Substitutions in a nanobody against a DUF1161 domain-containing protein

Target, a DUF1161 domain-containing protein from Solimonas: MRHILLGTVLATMATPALPAKACEELGAEISAKIEAKGIRGYSLRLVPAAQVGDQTVVGSCESGAMKLVYRRQ

Starting nanobody, numbered sequentially along the chain: QVQLQESGGGLVQAGGSLRLSCAASGSISRILAMGWYRQAPGKQRELLASITSGGSTKYADSVKDRFTISRDNAKNTVYLQINSLKPEDTAVYYCNSHILRGNGDINSYWGQGTQVTVSS

Every structure and binding effect described here was predicted by computation, not measured.

1. L100->Y changed a residue in the binder's CDR3 loop that lay against target P19. The variant was predicted to bind about as tightly as the starting design, which remained the reference, meaning the best design so far. Tyrosine kept the P19 contact and also reached target A17, but the extra packing apparently added little.

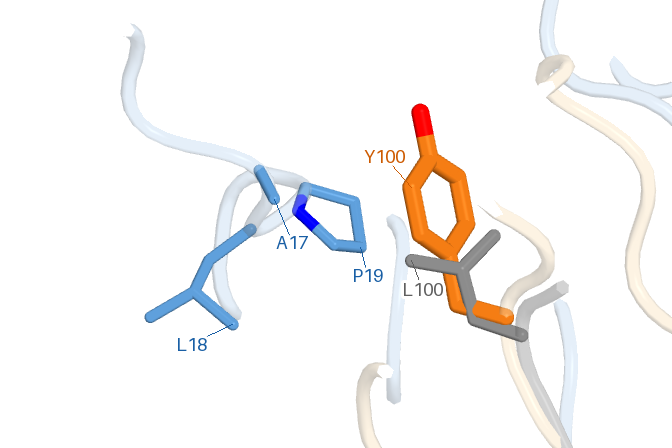
L100->Y near target A17, L18 and P19, with the old side chain in gray, the new one in orange and target residues in blue. Only one of the repeated predictions is pictured each time, with dashes for its possible hydrogen bonds; some don't hold up in repeat predictions, and the text doesn't count them.

2. I106->L altered a CDR3 residue that packed against target L44 and shared a backbone hydrogen bond with it. Checked in silico, it looked like a downgrade and was dropped. The variant could not be placed reliably on the target. Isoleucine branches nearer the backbone than leucine and favors extended conformations, so it may have paired better with the target's strand.

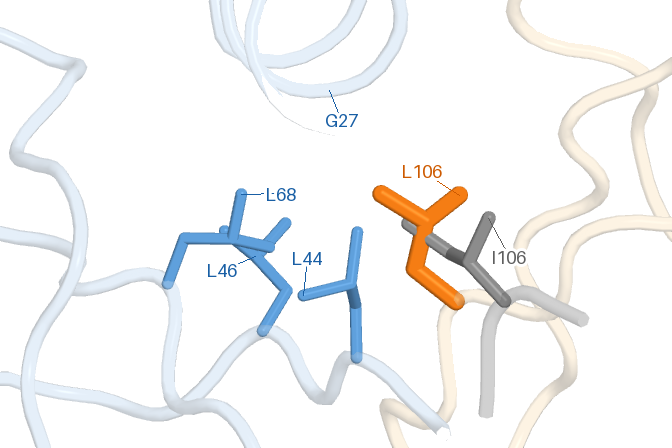
I106->L with target G27, L44, L46 and L68.

3. S53->T added a methyl group to a CDR2 serine that hydrogen-bonded to target E24. Binding was expected to stay level with the reference, and serine was kept. Threonine made no lasting target contact despite its hydroxyl, suggesting that this bond contributed little.

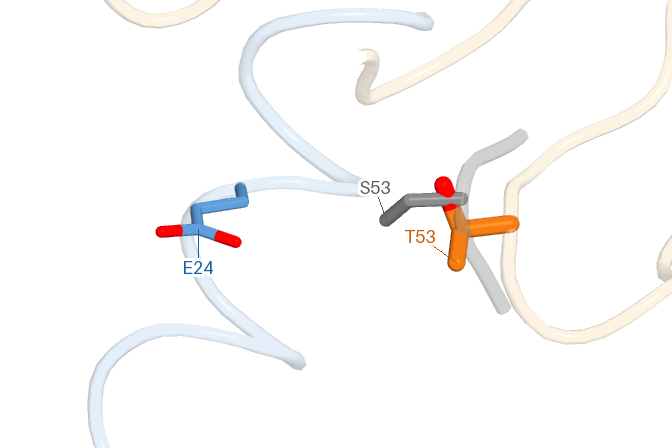
S53->T with target E24.

4. S56->L replaced a CDR2 serine that hydrogen-bonded to target E25. Taken on its own, the substitution appeared neutral for predicted binding and was not adopted. Leucine, which has no side-chain donor, only grazed E25. Water can also satisfy an exposed glutamate, which may be why the bond was dispensable.

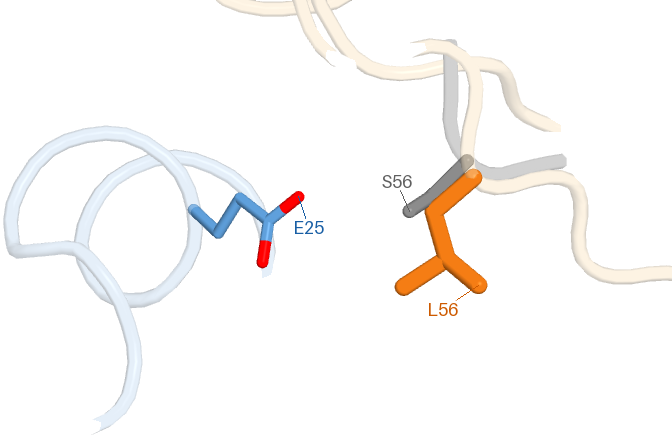
S56->L with target E25.

5. A33->F enlarged a CDR1 residue that just brushed target A28. Against the target, the modelled variant performed on par with the reference, so alanine stayed. The ring settled against A28, while binder K58 lost its salt bridge to target E29. The two changes may have cancelled, or both may have been minor.

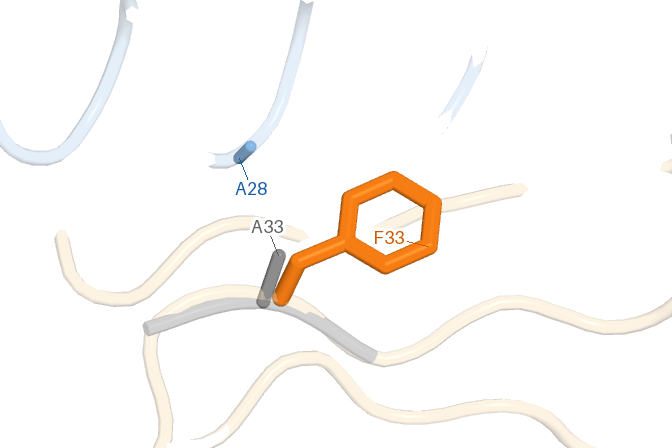
A33->F with target A28.

6. G104->K gave a side chain to a CDR3 glycine that lightly touched target L44, R45 and L46. The variant was predicted to bind about as tightly as the reference and was set aside. K104 formed a backbone hydrogen bond with target L46, and binder H98 met target A28, but binder N103 lost its backbone bond to target R45. This looked like an even exchange along the strand.

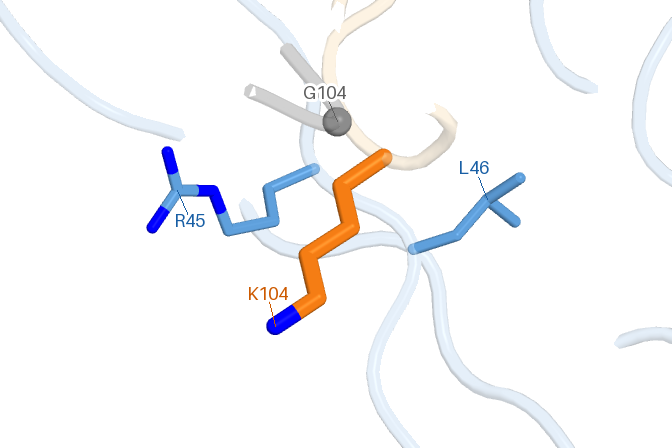
G104->K with target R45 and L46.

7. H98->D replaced a CDR3 histidine that rested against S31 and E35 on the target's helix. In silico, this looked like a step down, and it was rejected. No dependable bound arrangement emerged. A likely reason was that aspartate removed the ring's packing surface and brought a negative charge close to E35.

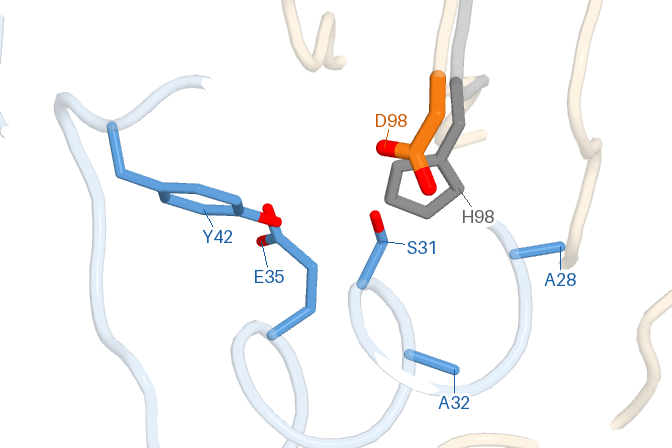
H98->D laid onto the earlier design's pose, with target A28, S31, A32, E35 and Y42.

8. S108->D changed a CDR3 serine that hydrogen-bonded to target E35 and lay against target Y42. Binding was expected to decrease relative to the reference, so serine was retained. The variant's position on the target was too uncertain to read contacts from. Replacing a hydrogen-bond donor with a carboxylate probably turned attraction to E35 into repulsion.

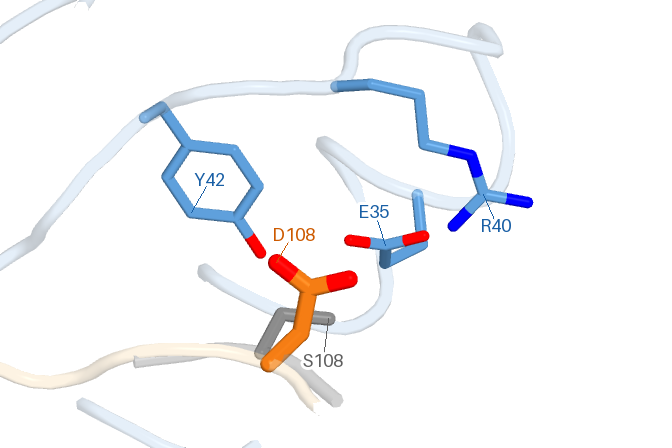
S108->D with target E35, R40 and Y42.

9. K58->S shortened the CDR2 residue that formed a salt bridge with target E29. By itself, the substitution appeared to leave computed binding unchanged, and lysine stayed. Serine had no consistent contact with the target. The bridge was probably worth little, as is common when charges must give up water to pair.

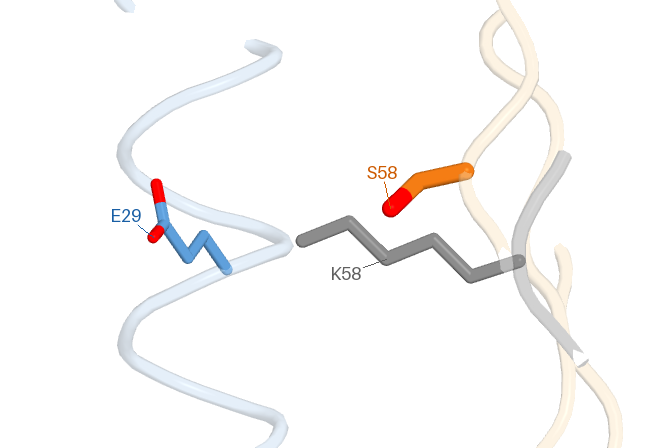
K58->S with target E29.

10. G102->R replaced a CDR3 glycine that had no stable target contact. The modelled variant performed better than the reference and took its place. Arginine made no stable contact either; elsewhere, binder H98 gained packing against target A28 and binder S53 lost its bond to target E24. These contacts did not explain the gain, which may have come from a stiffer loop or longer-range electrostatics.

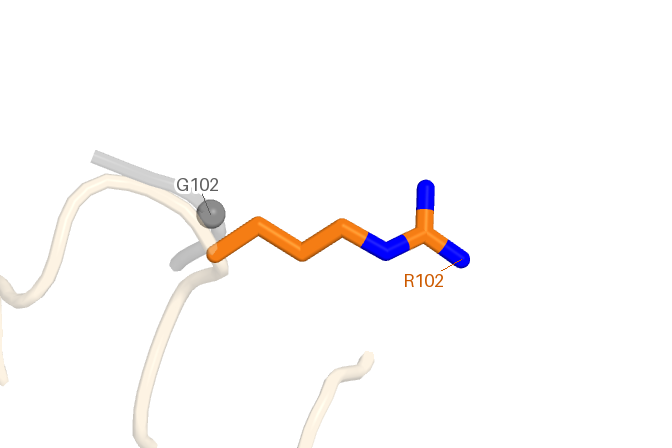
G102->R, with no target residue close enough to be drawn.

11. S108->R changed a CDR3 serine that, in the reference carrying R102, touched and hydrogen-bonded to target E35. The variant was predicted to bind about as tightly as that reference and was not kept. Arginine formed a salt bridge with E35, packed against target Y42 and hydrogen-bonded to its backbone and side chain. The binder shifted, bringing its G104 and I106 into contact with target L46, while its W110 lost a hydrogen bond to E35. The cost of rearranging may have offset the new interactions.

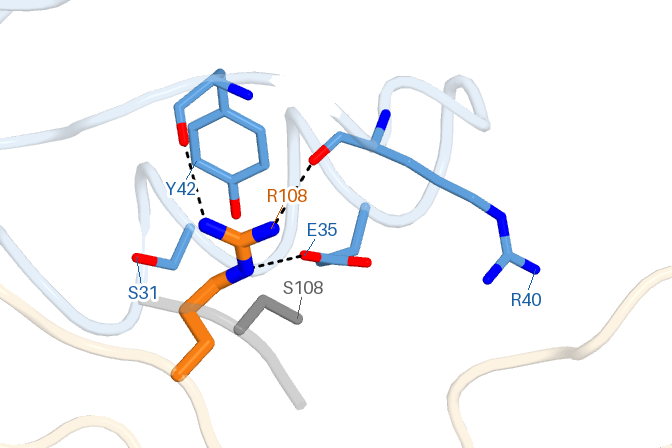
S108->R with target S31, E35, R40 and Y42.

12. G54->S altered a CDR2 glycine at the edge of contact with target E25. Checked computationally, it looked like a wash, and the reference stood. Serine hydrogen-bonded to E25 and leaned on target K21. As at binder positions 53 and 56, a single bond to these helix glutamates seemed to matter little.

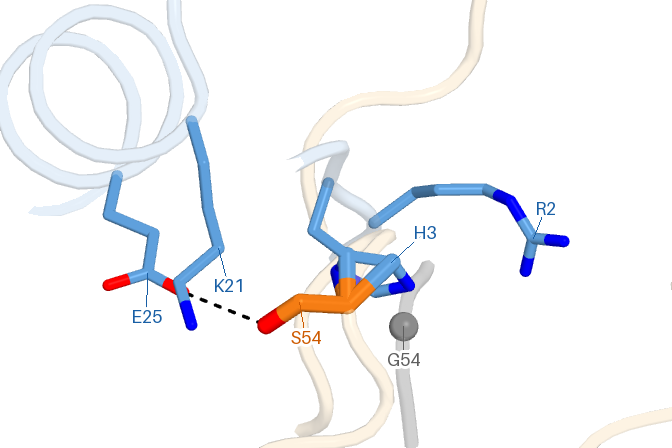
G54->S with target R2, H3, K21 and E25.

13. L32->I moved the branch point of a CDR1 side chain that packed against target E24. Binding was expected to increase greatly, and the variant became the reference. Isoleucine covered both E24 and target G27, where the absence of a side chain leaves room on the helix. Binder A33 gained packing against target A28, and binder S53 and G104 gained hydrogen bonds to target E24 and L46, respectively. Binder H98 lost its contact with target A28 and its bond to target S31, and binder N103 lost its bond to target R45. A closer fit at G27 plausibly seated the binder better.

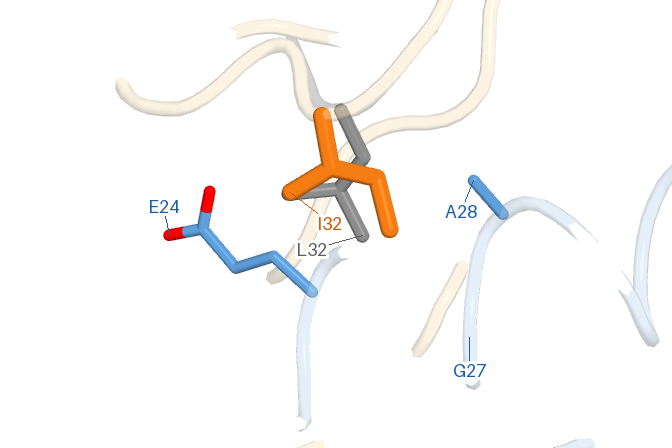
L32->I with target E24, G27 and A28.

14. D105->I replaced the CDR3 aspartate that formed a salt bridge with target R45. Taken alone, the substitution appeared to disfavor predicted binding strongly, and it was discarded. Isoleucine lay against that arginine but could not balance its charge. Binder I32, A33 and Y37 also lost their packing against target G27, A28 and E35, respectively, suggesting that this salt bridge helped hold the wider interface in place.

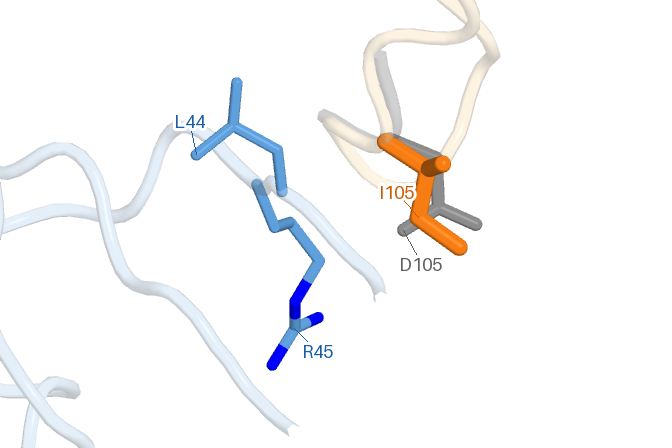
D105->I with target L44 and R45.

15. A33->G removed a CDR1 methyl group that now rested on target A28. Against the target, the variant was computed to perform better than the reference and was carried forward. Glycine only skimmed A28, but neighboring binder I32 now packed against it; binder S108 lost its hydrogen bond to target E35. Glycine may have let the loop settle I32 more fully onto the helix. Size alone was an unlikely explanation, since phenylalanine had been tolerated here, although beside L32.

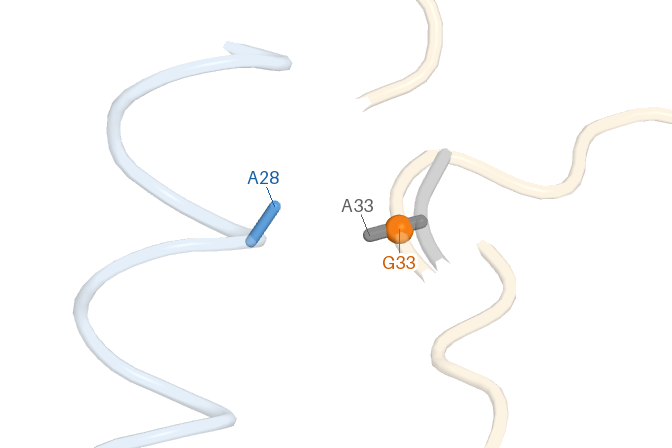
A33->G with target A28.

16. S56->Y put a ring at a CDR2 position that by now touched target E25 only lightly. The variant was predicted to bind about as tightly as the reference, which stayed unchanged. Tyrosine also only grazed E25, while binder T52 lost its hydrogen bond to that glutamate and binder Y37 lost its packing against target E35. Like leucine earlier, the larger side chain apparently found nothing useful to cover.

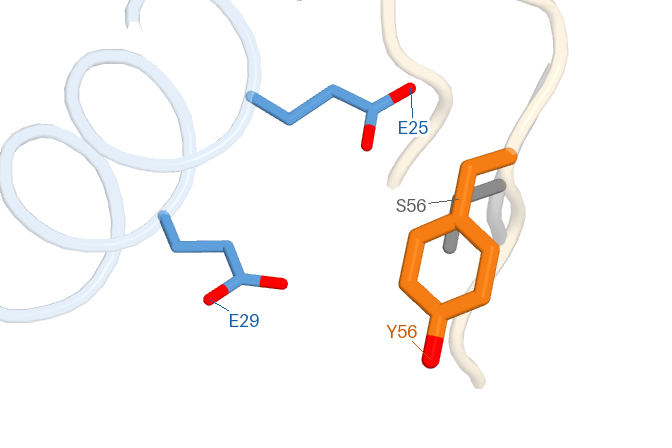
S56->Y with target E25 and E29.

17. K58->R exchanged one positive residue for another at the CDR2 salt bridge to target E29. In silico, it looked like an even trade, and lysine was kept. Arginine preserved the bridge. Together with the serine variant, this suggested a permissive position.

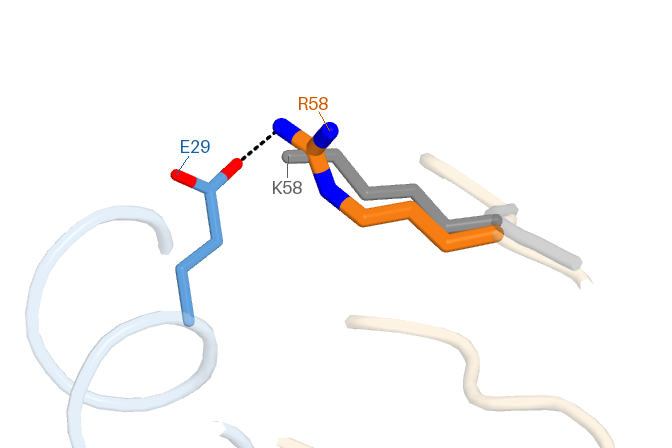
K58->R with target E29.

18. R30->W replaced a CDR1 arginine that formed a salt bridge with target E24. Binding was expected to stay level with the reference, so arginine remained. Tryptophan hydrogen-bonded to E24 and packed against it, while binder Y37 lost its packing against target E35. The indole's donor group and broad face may have made up for the lost charge.

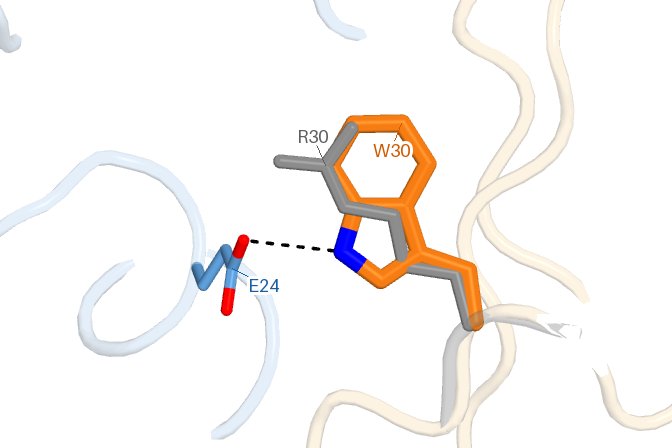
R30->W with target E24.

The best design overall was L32->I + A33->G + G102->R. It was predicted to bind far better than the starting nanobody, and its interface was modelled with confidence.

Final sequence: QVQLQESGGGLVQAGGSLRLSCAASGSISRIIGMGWYRQAPGKQRELLASITSGGSTKYADSVKDRFTISRDNAKNTVYLQINSLKPEDTAVYYCNSHILRRNGDINSYWGQGTQVTVSS

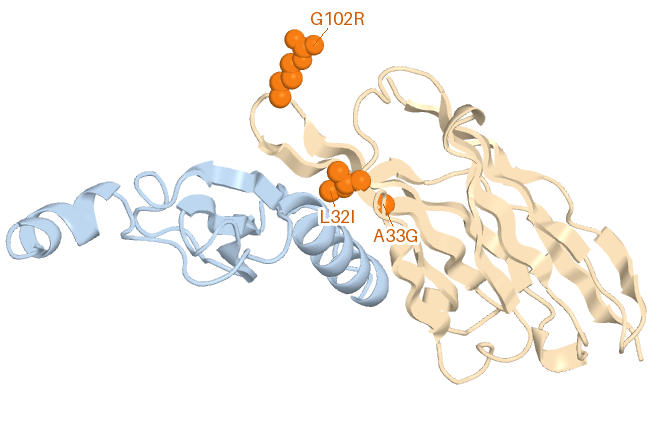
The final complex, with the target in pale blue, the binder in pale orange and the side chains that differ from the start as orange spheres.

The predictions favored a binder that fitted closely against the target's helix and paired with its strand. On the helix, they favored isoleucine at binder position 32, covering target E24, G27 and A28, with glycine beside it at 33. Along the strand, they favored isoleucine at binder 106, which packed against target L44 and bonded to its backbone, and aspartate at binder 105, opposite target R45. Arginine was preferred to glycine at binder 102, for reasons the contacts did not reveal.

Around target S31, E35 and Y42, the predictions supported histidine at binder 98 and a hydrogen-bond donor, serine or arginine, at binder 108. The binder's framework residues Y37 and W110 also contacted E35 but were never varied. Binder positions 30, 53, 54, 56, 58, 100 and 104 tolerated the substitutions tried without predicted benefit. The changes to avoid were aspartate at 98 or 108, a hydrophobic residue in place of the acid at 105, and even the seemingly mild move to leucine at 106.